Changing a minibinder against a DUF6597 domain-containing protein

The target is a DUF6597 domain-containing protein from Bacteroidales.

Target sequence: MVQDEFQFYKPCKFLQPYVRYYWVFKSYQPLNTLTFPIGCPQIIFHKRTPLYILELKTAQSGFTISGQVNYPSHLYVDGNVEMIVVVFQPYVLKAFLNLPISLLHNQEISGYDLENAELKQLAAQIFDCEDANSCITRITGLPLL

Starting binder sequence: MSKDEELAEWSREKFSLSDEEAERLVRYLKSLFQAGGPSRGAVQFLFHMTFGRELDEEDLDELYDRYNEVFGN

Folding the sequences together gives this model.
């Protein structure tokens, strides 16, 4: 049985200065979509098949940091998508991860390439979770936030 | 008629959606606006991801403004 899920979640009051919102998307259908700039950096967790980014000619990693992007990108996957996305307020991700602006401006990097034990632990917990609501709960429990 | 039902009807007629598609659009956009901080980019992304259709700027502005009237601050 094919079931799509697309839901946005408000962060707790303590986290609202840092996290704009979370969202989850689940689908077994092929995805061919265009992203539109929102001016906010994101962390993307792929529990199933990562998206392919046409402009970068590569697939995202299972744990992706997407910086502030100011142009549309084309996203493709043949199906079996399950993603959990944390959307941060502008400039928050740079401050928390102590990353150079050049790594975030119009860039995507693998979170596995970062020296951040809390994020790697969070990614491991998310990949252990069976459903999106449990994953959102674990994200709100992140000690850095 | 509730405001959600009025919005679903408007959406259905404006974008030639089925009743089921309009109900989904209202549900998804309601969650976005209630989560806080929607942008025109987020609304277009949601619409394109849900229906595989790209809205021109006029239709996007109407969609954003109409839903912002109902679910915005």
């Amino acid at each position: 049985m094919v079931q799509d899920e697309f839901q946005f979640y408000k962060p707790c009051k303590f986290l609202q200065p840092y996290v704009r919102y979370y969202w989850v998307f689940k689908s077994y259908q092929p995805l061919n979509t265009l992203t539109f700039p929102i001016g906010c950096p994101q962390i993307i967790f792929h529990k199933r098949t990562p998206l392919y980014i046409l402009e970068l000619k590569t697939a995202q990693s299972g744990f992706t940091i997407s910086g502030q992007v100011n142009y549309p990108s084309h996203l493709y996957v043949d199906g079996n998508v399950e993603m959990i996305v944390v959307v941060f307020q502008p400039y928050v991700l740079k401050a928390f991860l102590n990353l150079p602006i050049s790594l975030l401006h119009n860039q995507e990097i693998s979170g596995y390439d970062l020296e951040n034990a809390e994020l790697k632990q969070l990614a491991a917990q998310i990949f252990d979770c069976e459903d999106a609501n449990s994953c959102i709960t674990r994200i709100t429990g992140l000690p850095l936030l | 008629m509730s405001k959600d039902e009025e919005l679903a009807e408007w959406s259905r007629e404006k974008f030639s959606l089925s009743d089921e598609e309009a109900e989904r659009l209202v549900r998804y956009l309601k969650s976005l606006f209630q989560a806080g901080g929607p942008s025109r980019g987020a609304v277009q992304f949601l619409f394109h991801m849900t229906f595989g259709r790209e809205l021109d700027e006029e239709d996007l502005d109407e969609l954003y403004d109409r839903y912002n009237e109902v679910f915005g601050n």

All structures and binding outcomes here are computed predictions, not measurements.

1. Q: How does S31N, in the binder's second helix, affect the starting design? A: Predicted binding is greatly reduced. Ser31 rests against target Phe8 and hydrogen-bonds to its backbone, whereas the mutant cannot be placed reliably on the target. Asparagine can also form hydrogen bonds, but it may be too large for so close an approach. The starting sequence remains the working design.

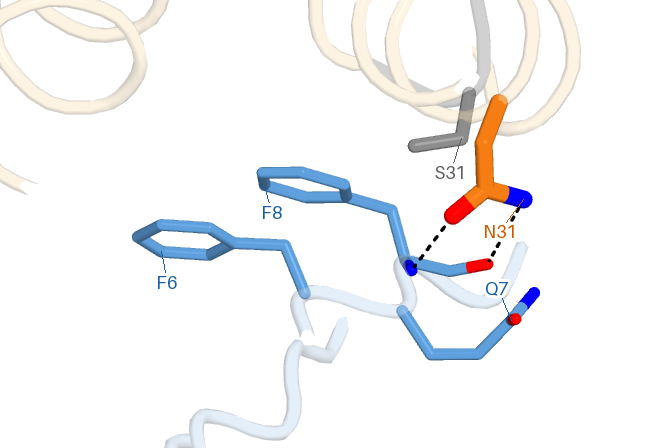
S31N beside target Phe6, Gln7 and Phe8, with the old side chain gray, the new one orange and target residues blue. Only one of the repeated predictions is pictured each time, with dashes for its possible hydrogen bonds; the discussion ignores those that don't recur across predictions.

2. Q: What does Q34W do, further along the same helix? A: The mutant is a better predicted binder. Gln34 only grazes target Lys10, and so does Trp34. An indole ring offers more surface for packing, but these contacts do not explain the gain. Q34W enters the working design.

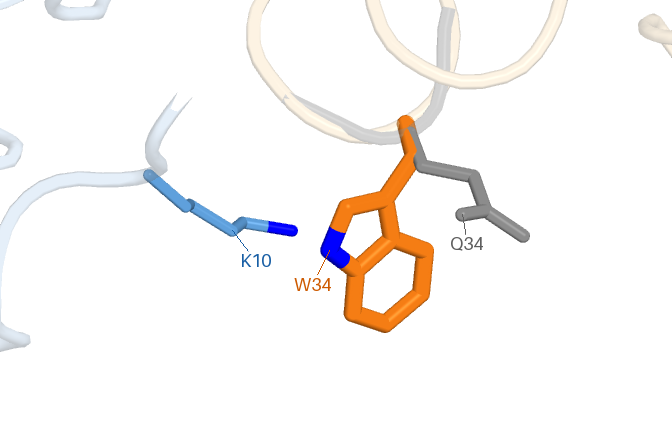
Q34W near target Lys10.

3. Q: How does R24W, also in the second helix, fare? A: It comes out far behind in the prediction. Binder Arg24 forms a salt bridge with target Glu5, and with tryptophan no dependable complex emerges. A bulky neutral ring cannot pair with a carboxylate as arginine does, which probably matters beside this acidic stretch. Arg24 stays.

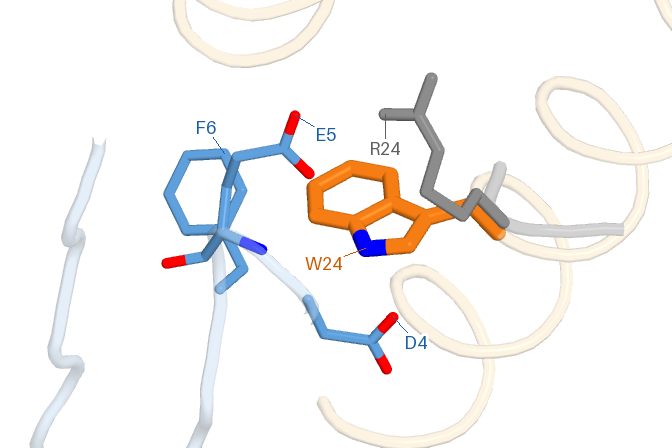
R24W, overlaid on the earlier design's pose, near target Asp4, Glu5 and Phe6.

4. Q: What follows from Q44S, in the binder's third helix? A: Predicted binding is reduced. Both Gln44 and Ser44 lie against target Phe36, so the partner is the same. The longer glutamine may cover more of the aromatic ring, and it is retained.

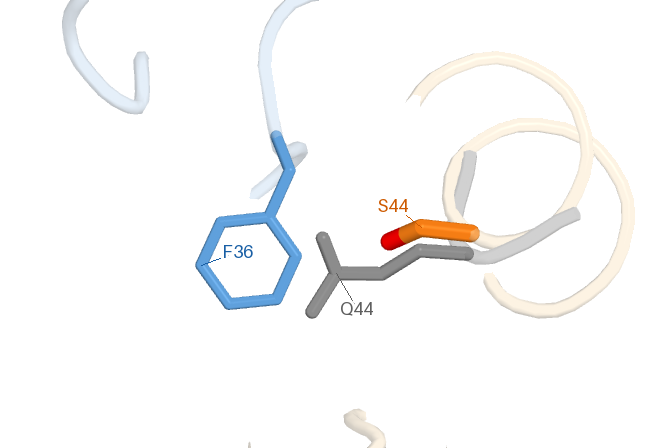
Q44S beside target Phe36.

5. Q: What happens with R24A/R27K in the second helix? A: This mutant is a far poorer predicted binder. Binder Arg24 and Arg27 form salt bridges with target Glu5 and Asp4, respectively, and after the changes the binding position is uncertain. Alanine removes one charge, while lysine keeps the other but has different reach and hydrogen-bonding geometry. Their effects cannot be separated, and both arginines remain.

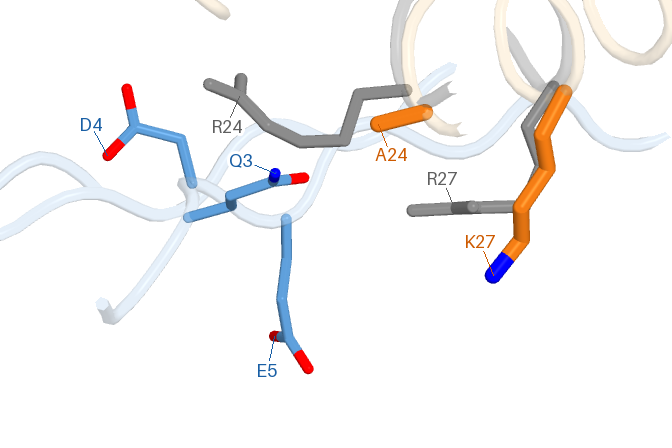
R24A/R27K near target Gln3, Asp4 and Glu5.

6. Q: How does Q44D compare with the working design? A: It falls far behind in the prediction. Where binder Gln44 lies against target Phe36, Asp44 hardly reaches it. Binder Leu46 also loses target Phe6, although binder His48 gains packing against target Leu34. Aspartate is short, like serine, and its negative charge is probably a further drawback beside an aromatic ring. The change is dropped.

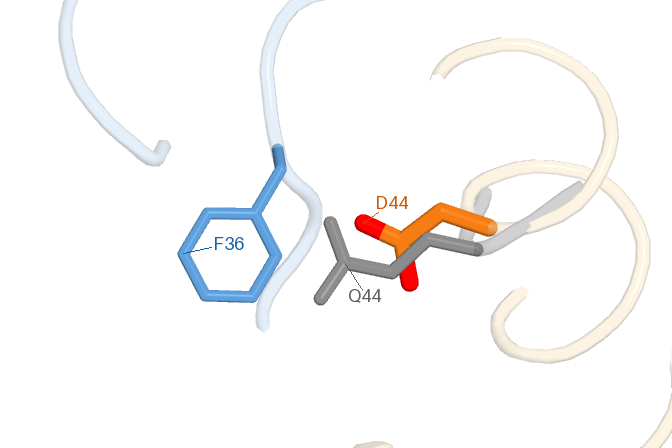
Q44D beside target Phe36.

7. Q: What is the effect of T50W in the third helix? A: Predicted binding is sharply reduced. Binder Thr50 makes only glancing contact with target Glu5 and Phe6, yet the mutant has no credible docked arrangement. Light contact need not mean spare room: tryptophan may crowd the interface or disturb the binder's own packing. Thr50 is kept.

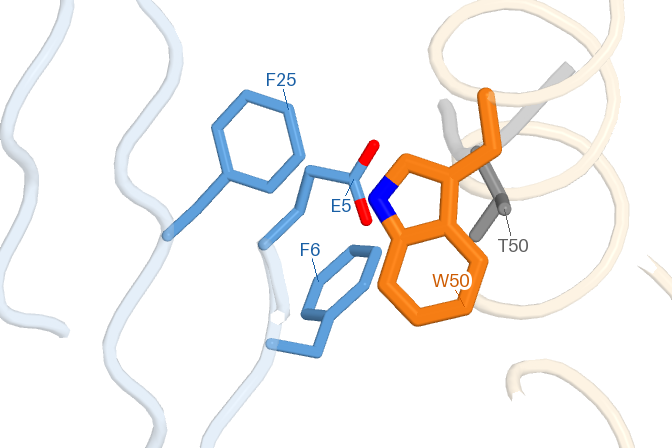
T50W, overlaid on the earlier design's pose, near target Glu5, Phe6 and Phe25.

8. Q: What does L32K do in the second helix? A: It gives a much poorer predicted binder. Binder Leu32 nestles against target Phe8 and Tyr21, while the lysine mutant finds no convincing placement. Burying a charge against these rings would likely be costly. The working design keeps leucine.

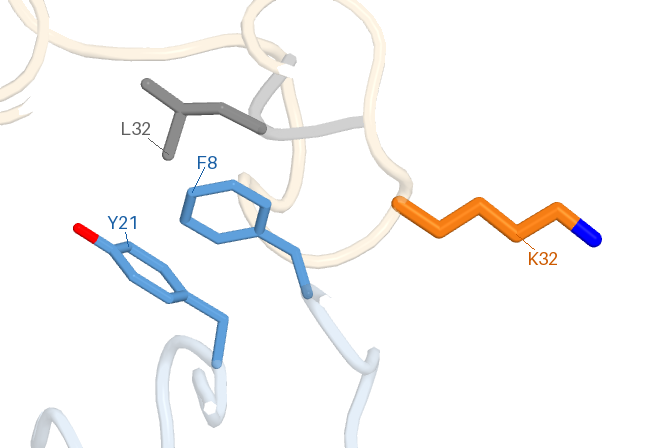
L32K, overlaid on the earlier design's pose, beside target Phe8 and Tyr21.

9. Q: And L32M, at the same position? A: The mutant comes out far behind in the prediction. Leucine's fit against target Phe8 and Tyr21 gives way to an unresolved binding mode. Methionine is nonpolar, so charge cannot be the whole story here, and its flexible, unbranched chain may fill the space less well. Leu32 stays.

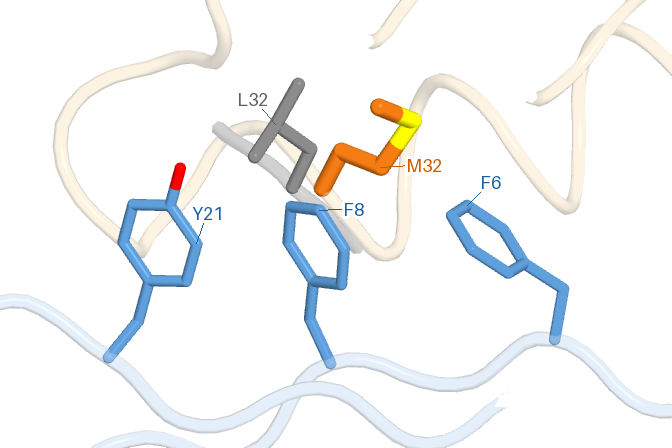
L32M near target Phe6, Phe8 and Tyr21.

10. Q: How does R27A/L32F, in the second helix, turn out? A: Predicted binding is greatly reduced. Binder Arg27 pairs with target Asp4 and binder Leu32 meets target Phe8 and Tyr21, but the mutant's position on the target is unreliable. Either the missing charge or the larger ring could be responsible. Neither change is carried forward.

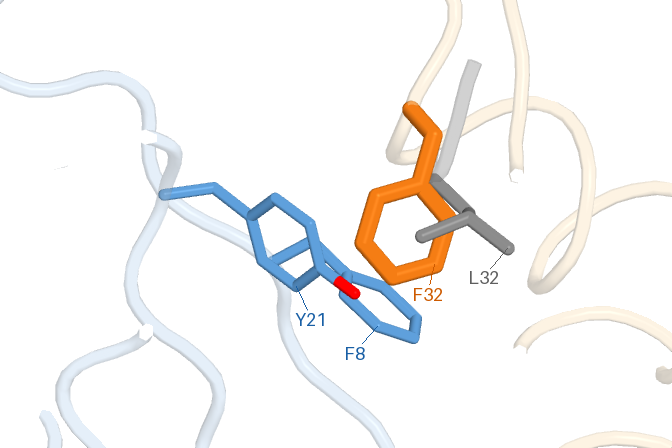
The L32F change, overlaid on the earlier design's pose, beside target Phe8 and Tyr21.

11. Q: What comes of H48S in the third helix? A: Predicted binding is improved. Binder His48 hydrogen-bonds to the backbone of target Leu34 and leans on target Phe36, and Ser48 keeps only the hydrogen bond. Binder Ser39 now bonds to the backbone of target Ile38, while binder Gln44 bonds to the backbone of target Leu34 and packs against target Thr35. Binder Ala35 loses target Tyr9. The smaller side chain may let its neighbors settle closer to the target. H48S joins the working design.

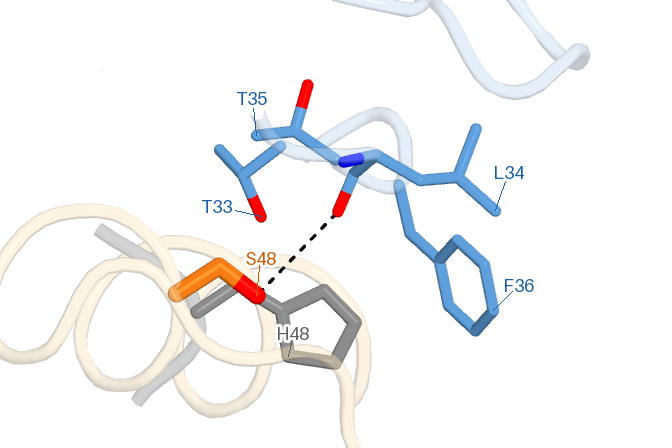
H48S beside target Thr33, Leu34, Thr35 and Phe36.

12. Q: Where does S48H/T50A, in the same helix, leave the design? A: It ends up far behind in the prediction. Binder Ser48 bonds to the backbone of target Leu34 and Thr50 brushes target Glu5 and Phe6, but the mutant yields no trustworthy complex. It differs only by T50A from the second mutant, which docks with His48, so alanine is implicated. Since tryptophan also fares badly there, threonine's size or shape may matter. Ser48 and Thr50 remain.

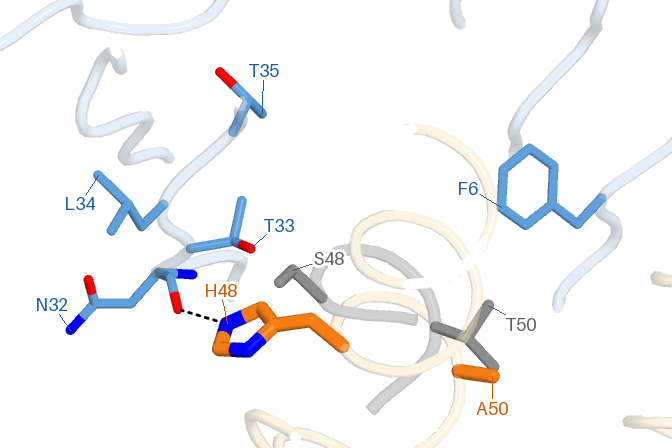
S48H/T50A near target Phe6, Thr33, Leu34 and Thr35.

13. Q: What about G37N/F45Q, in the loop after the second helix and in the third helix? A: The mutant comes out ahead in the prediction. Binder Gly37 scarcely meets target Arg20, whereas Asn37 hydrogen-bonds to it through its own backbone, and binder Gly36 and Pro38 lose their backbone bonds to that arginine. Gln45 keeps Phe45's contacts with target Thr35 and Ile38 but gives up target Trp23, which binder Met49 picks up. Binder Trp34 and Ala35 both gain target Tyr9. The interface appears to reseat, though neither change can be credited alone. Both enter the working design.

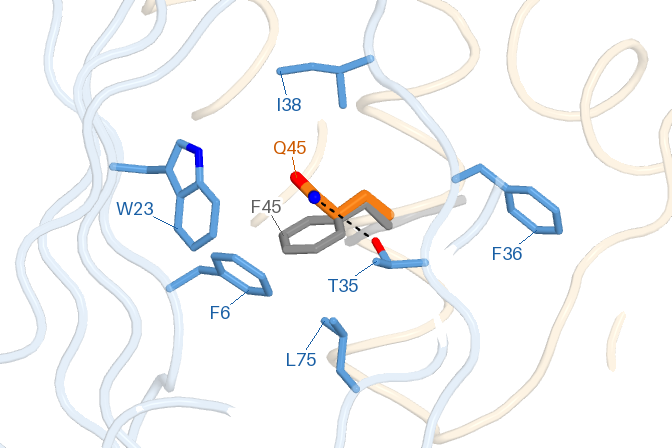
The F45Q change near target Trp23, Thr35, Phe36 and Ile38.

14. Q: How does Q44W/M49F, in the third helix, perform? A: It is a far poorer predicted binder. Binder Trp44 still lies against target Phe36 but lacks Gln44's hydrogen bond to that residue's backbone. Phe49 keeps Met49's partners, target Phe6, Trp23 and Phe25, and adds target Leu31, Leu51 and Leu75. Meanwhile binder Trp34 and Ala35 both lose target Tyr9. The added bulk may shift the binder at the expense of contacts elsewhere, but the blame cannot be apportioned. Both changes are discarded.

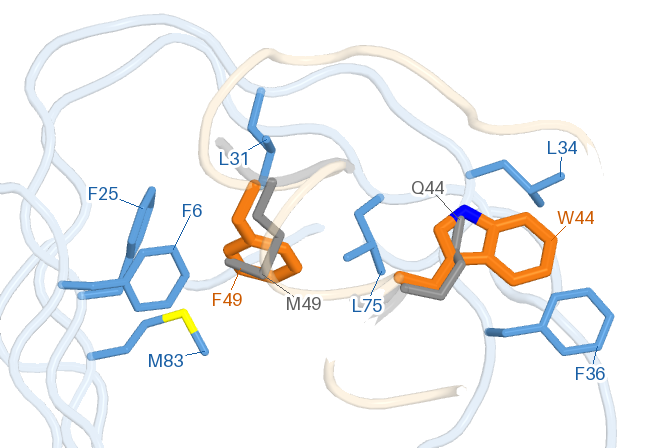
Q44W/M49F near target Phe6, Phe25, Leu31, Phe36 and Leu75.

15. Q: What does L32F do by itself? A: Predicted binding is essentially unchanged. Like leucine, binder Phe32 sits against target Phe8 and Tyr21, and the backbone of binder Trp34 gains a hydrogen bond to target Lys10. The site thus seems to accept a branched or aromatic nonpolar group. This casts suspicion on R27A in the earlier pairing, although the working design has changed since then. Leu32 is retained.

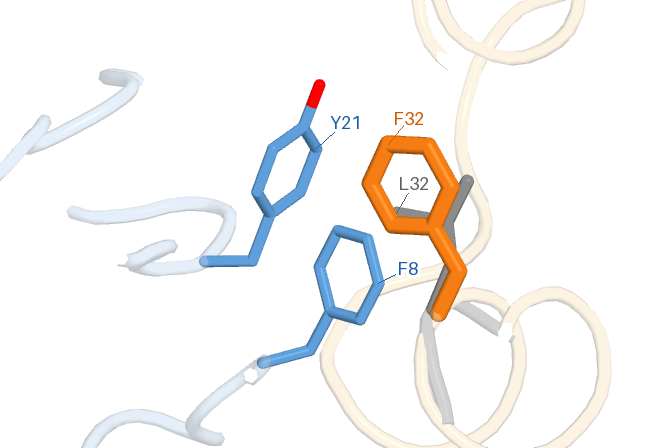
L32F beside target Phe8 and Tyr21.

16. Q: What happens when W34Q restores the starting residue? A: The mutant comes out behind in the prediction. Binder Trp34 now lies against target Tyr9 and Lys10, whereas Gln34 just skims Lys10. Binder Arg24 switches from target Glu5 to Asp4, and binder Arg27 and Tyr28 lose their hold on that aspartate. New hydrogen bonds from binder Ser31 and Glu54 to the backbones of target Phe8 and Leu34, respectively, do not compensate. The indole may help seat the whole helix, and Trp34 stays.

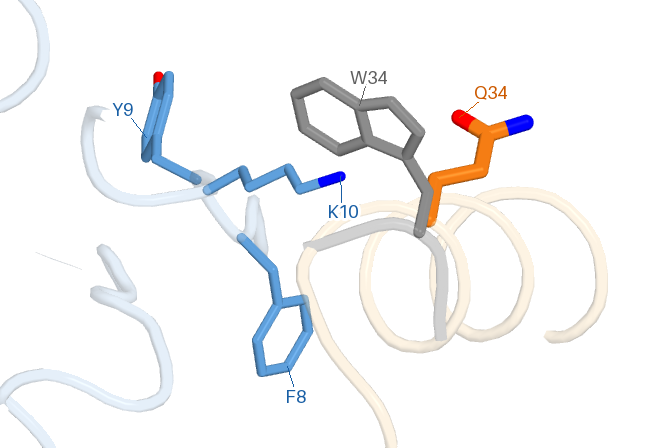
W34Q near target Phe8, Tyr9 and Lys10.

17. Q: How does L46F, in the third helix, affect the design? A: Predicted binding is reduced. Binder Leu46 contacts target Phe6 and Phe8, and Phe46 reaches target Tyr21 and Trp23 as well. Binder Tyr28 gains target Phe8, and the backbones of binder Trp34 and Gly36 bond to target Lys10 and Arg20, respectively, but Trp34 loses target Tyr9. The added contacts do not account for the decline, though the ring may be too large to fit without strain. Leu46 remains.

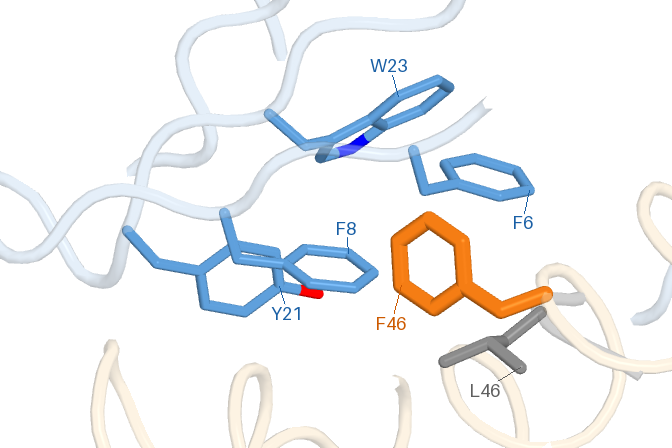
L46F among target Phe6, Phe8, Tyr21 and Trp23.

18. Q: What is the result of E20L/Y28E in the second helix? A: The mutant is a much poorer predicted binder. Binder position 20 makes no lasting contact with the target as either residue. Binder Tyr28 lies against target Asp4 and Phe6 and hydrogen-bonds to both the side chain and backbone of target Glu5. Glu28 keeps the packing partners but loses those bonds and brings a negative charge close to Asp4. That makes Y28E the likelier cause, although it is not tested alone. Neither change is adopted.

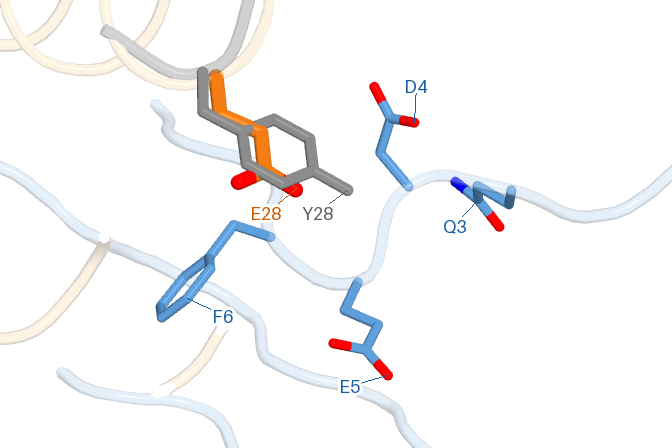
The Y28E change near target Asp4, Glu5 and Phe6.

The best design overall is the thirteenth mutant, which carries Q34W/G37N/F45Q/H48S. It is a far better predicted binder than the starting design, and its interface is modelled with confidence.

Final binder sequence: MSKDEELAEWSREKFSLSDEEAERLVRYLKSLFWAGNPSRGAVQQLFSMTFGRELDEEDLDELYDRYNEVFGN

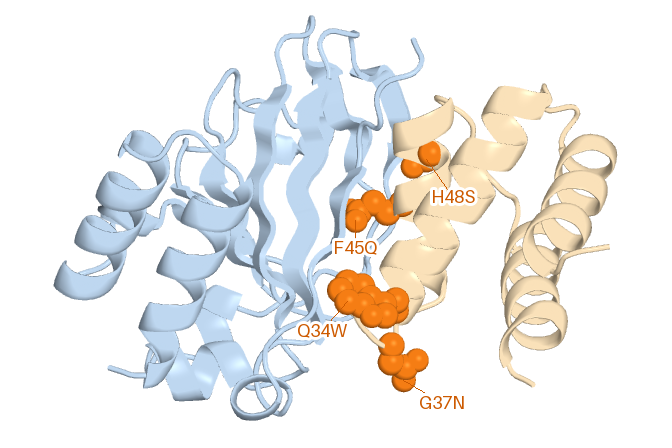
The final complex, with the target pale blue, the binder pale orange and side chains that differ from the start as orange spheres.

At the target's acidic Asp4 and Glu5, the predictions favor arginines at binder positions 24 and 27, with Tyr28 supplying packing and hydrogen bonds. Against the target's aromatic surface of Phe6, Phe8, Tyr21, Trp23 and Phe25, they favor well-fitted nonpolar side chains on the binder: leucine or phenylalanine at 32, leucine at 46 and methionine at 49. Small Ser31 and Thr50 suit the margins, while binder Trp34 and Ala35 cover target Tyr9, with the indole also reaching target Lys10.

Along target Leu34 to Ile38, the predictions favor neutral polar side chains, with binder Ser39, Gln44 and Ser48 bonding to the target's backbone. Binder Gln45, against target Thr35 and Ile38, and binder Asn37, at target Arg20, are supported only as a pair.

On the binder, the predictions argue against replacing the arginines, putting an acidic residue at 28 or 44, shortening Gln44, and using lysine or methionine at 32. They also disfavor enlarging 31 or 46, enlarging 44 and 49 together, and making 50 much larger or smaller. On this target, a side chain that touches more residues does not necessarily make a better predicted binder.